Scientist: What surface of the target does this binder cover?

Colleague: A mostly helical patch, with adjoining loops, on ribose-phosphate pyrophosphokinase from Alphaproteobacteria. The binder is a nanobody of 125 residues. All the structures and changes in binding here are predictions, not measurements.

Scientist: The target sequence is: MFDPIEVRELLIGAARAGNALTYSQMLRLLGYRFTRPKMRALCKVLDSIDQDGRVAGEPDLAVLVVRQSDGLPGQGWFVARSHLAETMKGTWPLDWEGADAKAYVKLHQEQAFEYWRER

The starting nanobody is: DVQLVESGGGLVQAGGSLRLSCAASGFTFRVRIMYWGRQAPGKGREWVSGITVKRGTTAYASSVKGRFTISRDNAKNTLYLQMNNLKPEDTALYYCAKPVGLGRGFSPDEPLVYWGQGTQVTVSS

Co-folded model of the target and the binder:
Amino acid sequence: MFDPIEVRELLIGAARAGNALTYSQMLRLLGYRFTRPKMRALCKVLDSIDQDGRVAGEPDLAVLVVRQSDGLPGQGWFVARSHLAETMKGTWPLDWEGADAKAYVKLHQEQAFEYWRER
Amino acid sequence: DVQLVESGGGLVQAGGSLRLSCAASGFTFRVRIMYWGRQAPGKGREWVSGITVKRGTTAYASSVKGRFTISRDNAKNTLYLQMNNLKPEDTALYYCAKPVGLGRGFSPDEPLVYWGQGTQVTVSS
Repeated sequence: MFDPIEVRELLIGAARAGNALTYSQMLRLLGYRFTRPKMRALCKVLDSIDQDGRVAGEPDLAVLVVRQSDGLPGQGWFVARSHLAETMKGTWPLDWEGADAKAYVKLHQEQAFEYWRER
Repeated sequence: DVQLVESGGGLVQAGGSLRLSCAASGFTFRVRIMYWGRQAPGKGREWVSGITVKRGTTAYASSVKGRFTISRDNAKNTLYLQMNNLKPEDTALYYCAKPVGLGRGFSPDEPLVYWGQGTQVTVSS
């Protein structure tokens, strides 16, 4: 449904600019109105992009796509990190709404900004 | 081979301070986000702090914010954790971690996160 190359290019553009994007903004840029099925399809592409990026040694980009309400990624981003959380033995901020989640997300967003600004 | 060797733990009275070090080798340290984590006896592991690469943007768990300071020396491949105003609930095995996001050559046989053996911090009341 979504072109992963186009999605990745939008995320890299956001990273270079030092900005996060909402799910609605991403979908609008891709030519769609926000719907739950489209948001779920976007999240699958975001997961694929980050998997490829990890193989390439790049920082996560899905962390730049956030909810308008609180500026955090959706539950799916935190659940997709459950594999990482198992390796860390579940001690990372699994509470996807709290202050620790905000701190963790901000750290990863800043890593993406630092990486792409010079590229 | 990735190696993370923590040091600087010990026994300290409540209100005291310790400085932990993590010597890193086997990867390009200066291009990687790094974490401190800890595990208290009988409890799950928790993220304590993280630091980005160039700008050194830091982030902390709410339980340690204002008391702990993470830093790095990229020239020495070393990560630090300055722990001030220590409390008995800070008693834990402290370890540094290199998170997922491996460089070129990711292997299915490698763990997704590399941990050191840890250094014990014990805070007496």

Numbering runs sequentially along each chain, with no antibody scheme. Each step is compared with the baseline, the best design so far. Is the R32→G variant predicted to bind more or less tightly than the start?

Colleague: More tightly, so it becomes the baseline. R32, in CDR1, only grazes target G57, and the glycine lies at the edge of target Q111. Next door, the backbone of binder I33 gains a hydrogen bond to Q111, while binder T52 stops packing against target L107 and Q111. Removing a long, little-used side chain may let the loop settle better.

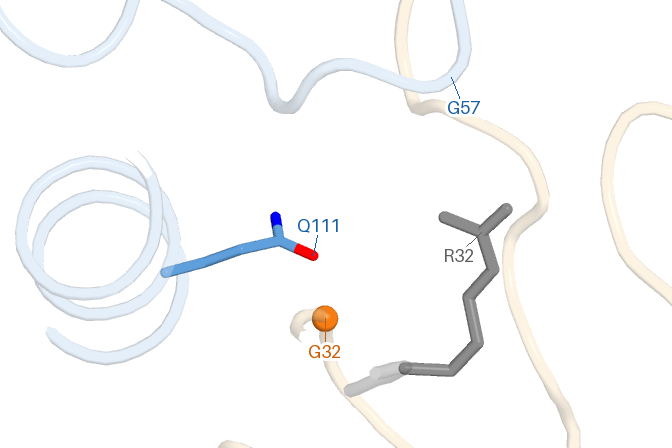
R32→G is shown with target G57 and Q111, with the old side chain gray, the new one orange and target residues blue. Only one of the repeated predictions is pictured each time, with dashes for its possible hydrogen bonds; only those that persist from model to model count as bonds in the text.

Scientist: Does R104→G bring stronger binding than that baseline?

Colleague: No, predicted binding is about level, and R104 stays. This CDR3 arginine just brushes target R54, and the glycine has an equally faint contact with target G57, so there seems little to lose or gain.

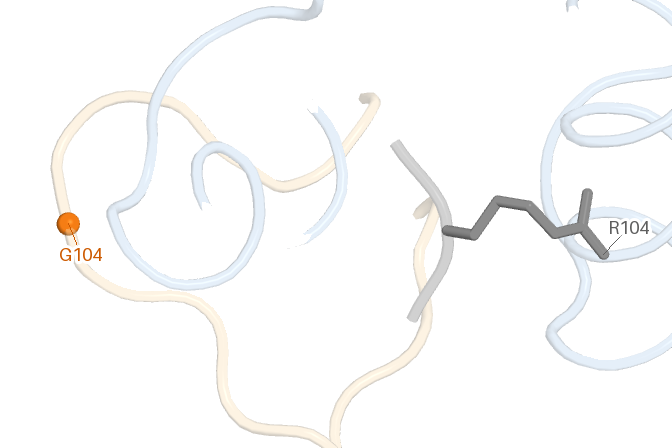
R104→G is shown with the old binder laid onto the new pose and no target residue near enough to draw.

Scientist: Would G50→L hurt how the binder sticks?

Colleague: Yes, it is predicted to hurt badly, and it is dropped. G50, in CDR2, lies just within reach of target L107. With leucine there, the binder cannot be placed reliably on the target. Glycine has no side chain, so my inference is that the site lacks room for leucine.

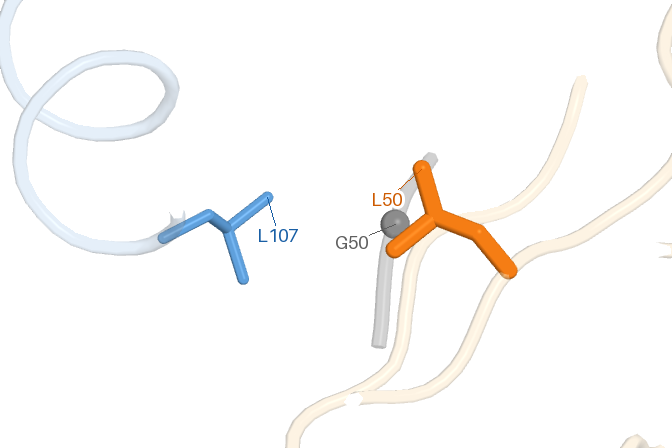
G50→L is shown with target L107.

Scientist: Is binding impaired by V31→T together with L102→Y?

Colleague: No, it is predicted to be preserved, and the baseline stands. In CDR1, V31 skims target Y115, while threonine makes no lasting contact. In CDR3, L102 has no steady partner at this stage, whereas tyrosine lies against target P59, Q111 and Y115. Binder I33 loses its backbone hydrogen bond to Q111. The gains and losses may cancel, or may all be minor.

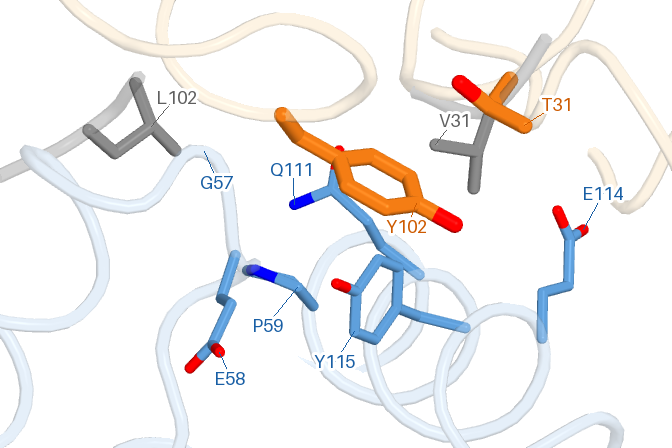
L102→Y and V31→T are shown with target G57, E58, P59, Q111, E114 and Y115, the old binder laid onto the new pose.

Scientist: With R104→Q, would the binder hold on more firmly?

Colleague: No, it is expected to hold about as firmly as before, so the mutation is not kept. Neutral glutamine gives up the faint contact with target R54 and finds no steady replacement. Removing a positive charge near that target arginine apparently brings no benefit.

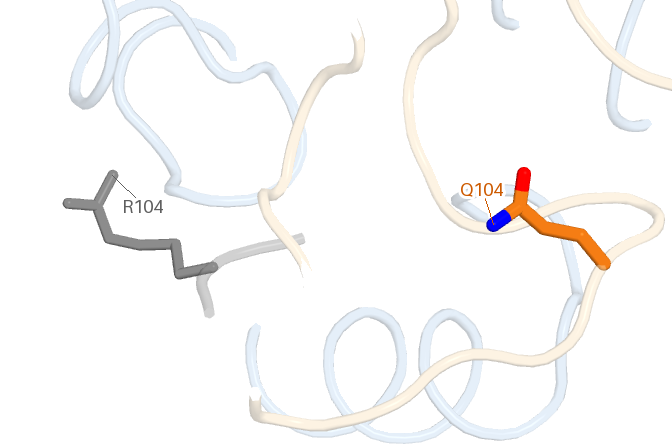
R104→Q is shown with the old binder laid onto the new pose and no target residue near enough to draw.

Scientist: Characterise the outcome of G50→L combined with I51→Y.

Colleague: Severely impaired binding is predicted, and neither is kept. Both original CDR2 residues lightly touch target L107, and the variant has no dependable placement. Leucine at 50 does that alone, so this step says little about the tyrosine.

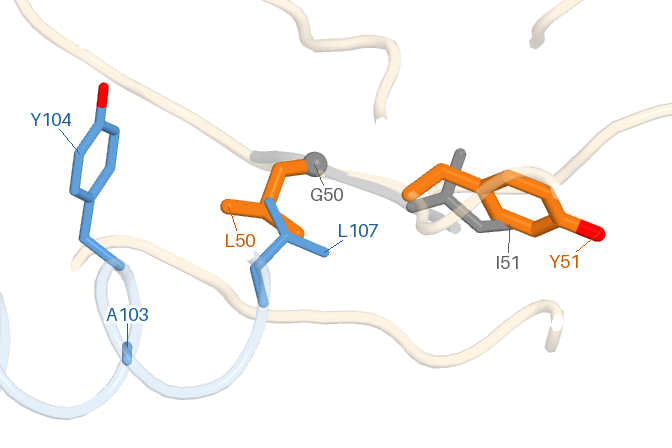
G50→L and I51→Y are shown with target A103, Y104 and L107, the variant laid onto the earlier pose.

Scientist: Does the A59→I variant bind more or less tightly than the baseline?

Colleague: Far less tightly, by prediction, so alanine stays. Its methyl group, in CDR2, rests against target A103. With isoleucine, no trustworthy arrangement of the complex emerges. Two alanines in contact suggest a close approach, where a larger, branched side chain probably cannot fit.

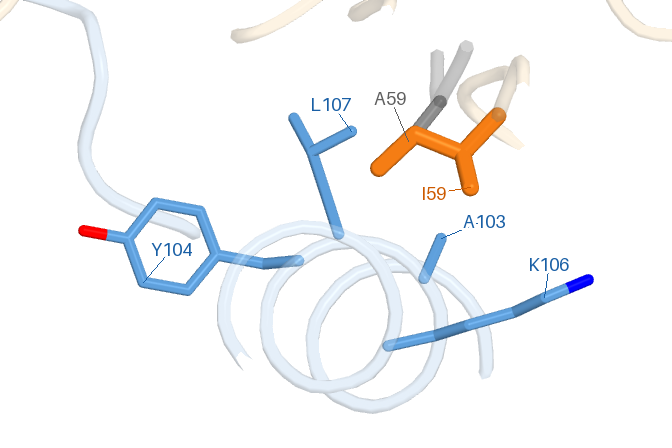
A59→I is shown with target A103, Y104, K106 and L107.

Scientist: Does R104→K strengthen binding?

Colleague: No, computed binding matches the baseline, which is unchanged. Lysine keeps the positive charge and trades a glancing contact with target R54 for one with target G57. Since glycine, glutamine and lysine all fare like arginine, this side chain probably contributes little.

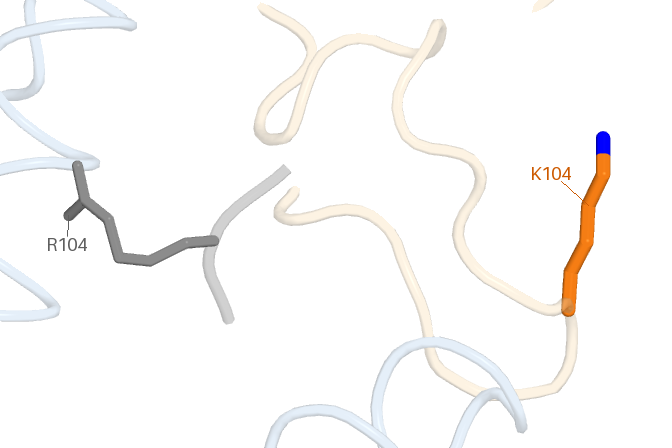
R104→K is shown with the old binder laid onto the new pose and no target residue near enough to draw.

Scientist: Would V31→S hurt the binder's grip?

Colleague: No real effect is predicted, and valine stays. The small, polar serine loses the marginal contact with target Y115. Elsewhere, binder W47 gains packing against target M88, and binder I33 loses its backbone hydrogen bond to target Q111. That bond has again gone without a net cost, so I doubt it alone explains the benefit of R32→G.

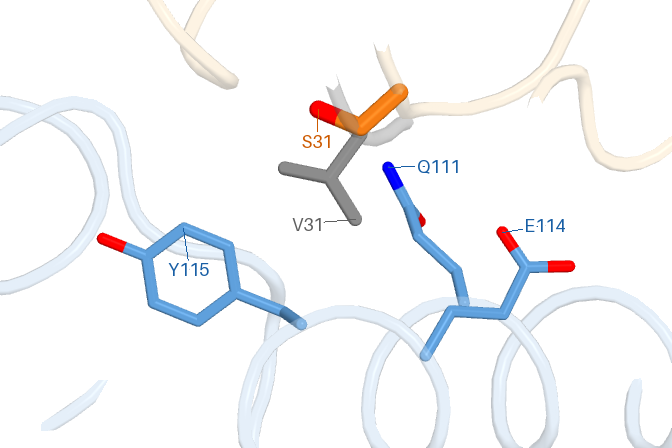
V31→S is shown with target Q111, E114 and Y115.

Scientist: Is binding impaired by G50→L with K54→Q?

Colleague: Yes, the predicted loss is large, and the pair is discarded. In the baseline, binder G50 sits by target L107 and binder K54 forms a salt bridge with target E118. The variant's position on the target is uncertain. Glutamine cannot form a salt bridge, but G50→L is so damaging alone that any cost of losing the charge is hidden.

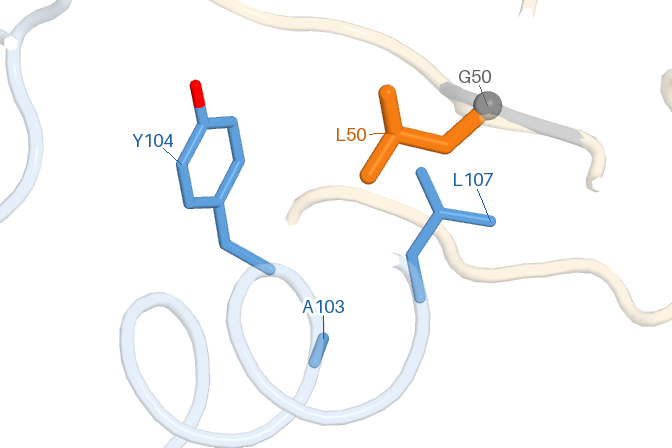
G50→L is shown with target A103, Y104 and L107, the variant laid onto the earlier pose.

Scientist: If the binder carried E110→Q, would it hold the target more firmly?

Colleague: No, about as firmly in the prediction, so the baseline stays. Neither glutamate nor its neutral counterpart keeps a target contact at this CDR3 position. Binder G101 gains a backbone-to-backbone hydrogen bond with target E58, without evident benefit.

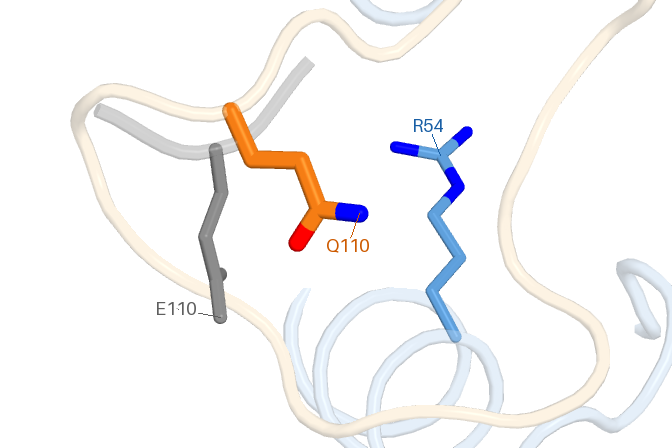
Binder E110→Q is shown with target R54.

Scientist: Describe the outcome of P99→D together with F106→Y.

Colleague: Improved binding is predicted, and both CDR3 mutations join R32→G in the baseline. P99 has no steady contact, whereas aspartate forms a salt bridge with target R81. F106 only skirts target R54, whereas tyrosine packs against target R54 and V55, and its backbone hydrogen-bonds to theirs. Binder I33 loses its backbone bond to target Q111. The charge pairing and the closer fit could each help anchor CDR3, but neither mutation appears alone, so the credit goes to the pair.

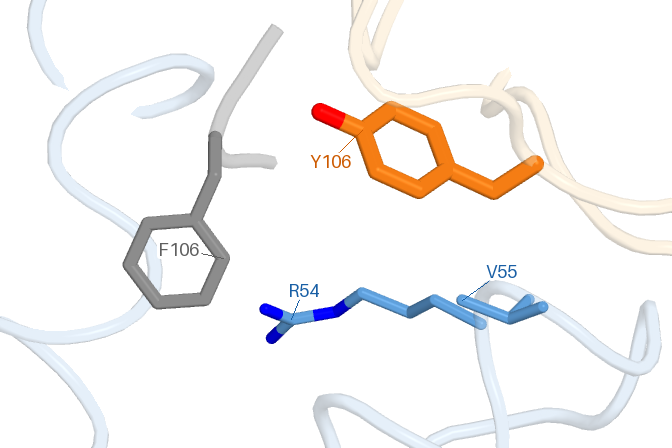
F106→Y is shown with target R54 and V55, the old binder laid onto the new pose.

Scientist: Is the I33→R variant a tighter or a looser binder than this new baseline?

Colleague: Looser, as modelled, so isoleucine stays. Either side chain at this CDR1 position lies against target L107, H108 and Q111, but with arginine, binder Y35 loses its hydrogen bond to H108. A long, charged residue may suit this partly nonpolar patch poorly and disturb the nearby tyrosine.

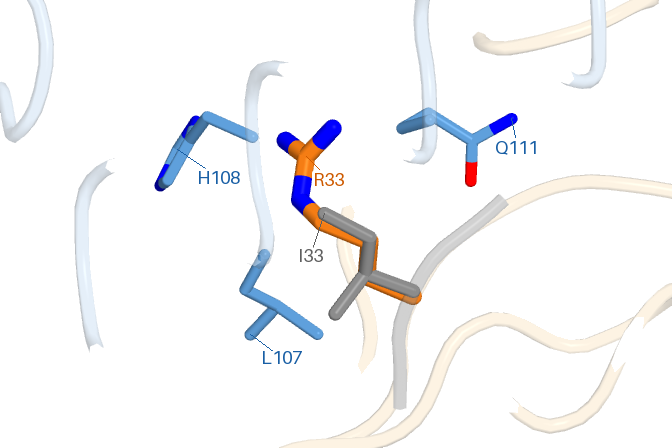
I33→R is shown with target L107, H108 and Q111.

Scientist: Do I51→Y and K54→Y together bring stronger binding?

Colleague: No, predicted binding weakens, and neither is carried forward. Binder position 51 stays at the fringe of target L107. At binder position 54, the salt bridge to target E118 gives way to a hydrogen bond with it and packing against target E114 and E118. Binder T52 also loses its packing against target E110. A positive charge plausibly suits these glutamates better than an aromatic ring, though the mutation at 51 may share the blame.

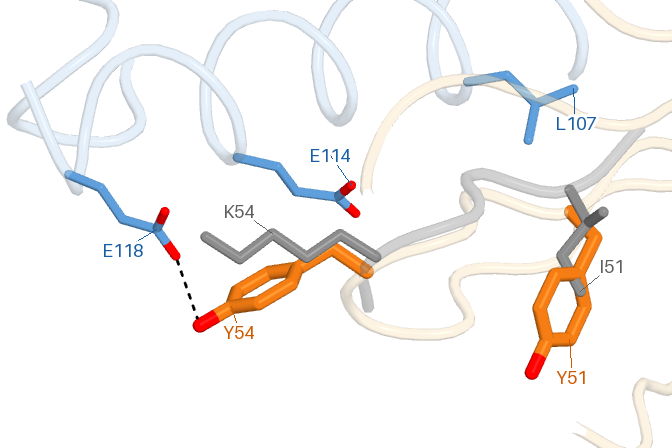
K54→Y and I51→Y are shown with target L107, E114 and E118.

Scientist: Would T57→L hurt the hold on the target?

Colleague: No, little effect is expected, and threonine stays. This CDR2 residue rests on target E110. Leucine keeps that contact and also reaches target L107, while binder K54 adds packing against target E114. There seems to be room for a larger, nonpolar side chain, but no clear reward.

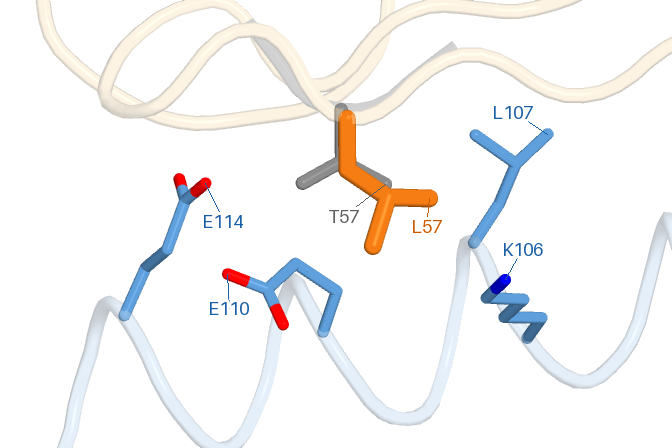
T57→L is shown with target K106, L107, E110 and E114.

Scientist: Is binding impaired by G103→L?

Colleague: Not at all; it is predicted to be enhanced, and the mutation enters the baseline. The CDR3 glycine grazes target G57, and leucine is only lightly in touch with target R54 and G57. Binder P108 gains packing against target V55. However, binder Y106 loses its backbone hydrogen bonds with target R54 and V55, and binder R55 loses its backbone bond to target E114. The contacts do not readily explain the gain. Replacing a flexible glycine might favor a useful loop shape.

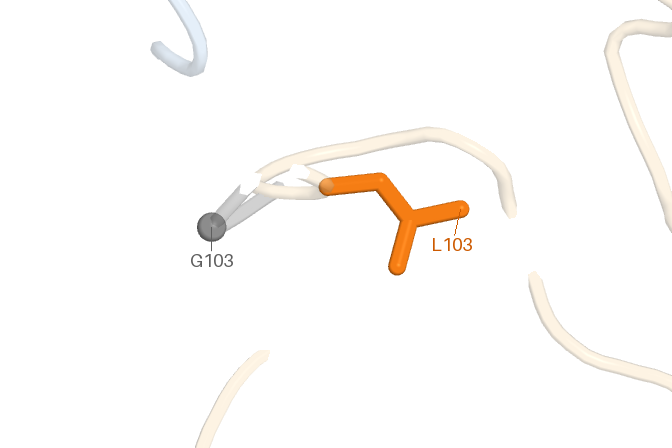
G103→L is shown with the old binder laid onto the new pose and no target residue near enough to draw.

Scientist: Given T58→D, would the binder hold on more firmly?

Colleague: No, the computed hold is about the same, and the mutation is left out. T58, in CDR2, brushes target K106 and L107. Aspartate makes a hydrogen bond to K106 through the backbone, but no salt bridge appears, so its charge may go largely unused.

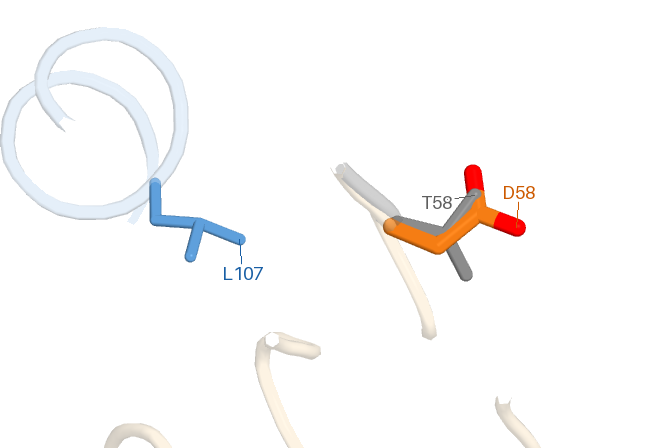
T58→D is shown with target L107.

Scientist: Which design ranks best overall?

Colleague: The one carrying R32→G, P99→D, G103→L and F106→Y. It is predicted to bind far better than the start, and its interface is modelled with confidence.

Its sequence is: DVQLVESGGGLVQAGGSLRLSCAASGFTFRVGIMYWGRQAPGKGREWVSGITVKRGTTAYASSVKGRFTISRDNAKNTLYLQMNNLKPEDTALYYCAKDVGLLRGYSPDEPLVYWGQGTQVTVSS

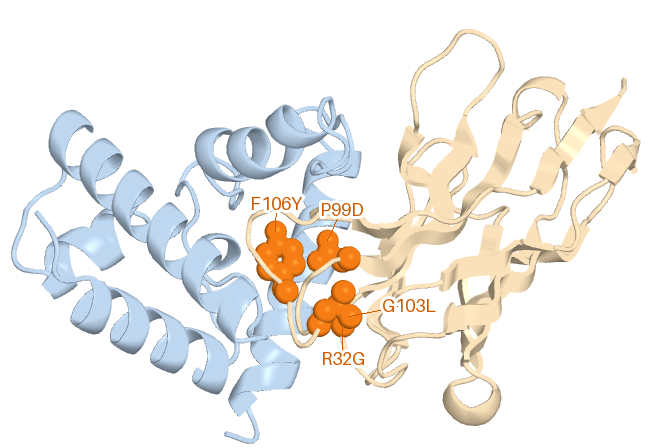
The whole final complex is shown with the target pale blue, the binder pale orange and side chains that differ from the start as orange spheres.

Scientist: So what does this target want from a binder?

Colleague: The predictions favor a nonpolar and aromatic center. Binder I33 lies against target L107, H108 and Q111. Binder Y35 and W47 cover target W92 and Y104, with Y35 hydrogen-bonding to Y104 and H108, and binder W115 also meets W92. Binder T52 and S62 add hydrogen bonds to target E114 and D100, respectively. Of these binder positions only 33 is varied, so the case for the others rests on modelled contacts.

Around that center, they favor complementary charges, with binder K54 facing target E118 and binder D99 facing target R81, and an aromatic Y106 against target R54 and V55. The evidence for these comes from paired mutations. They also favor glycine at binder position 32 and leucine at 103, perhaps for loop shape, while the substitutions tried at binder 31, 57, 58, 102, 104 and 110 make little difference.

The predictions argue against arginine at binder position 33 and against paired tyrosines at 51 and 54. Above all, they favor keeping binder G50 and A59 small, where CDR2 approaches target L107 and A103, since the variants with added bulk there show the largest predicted losses.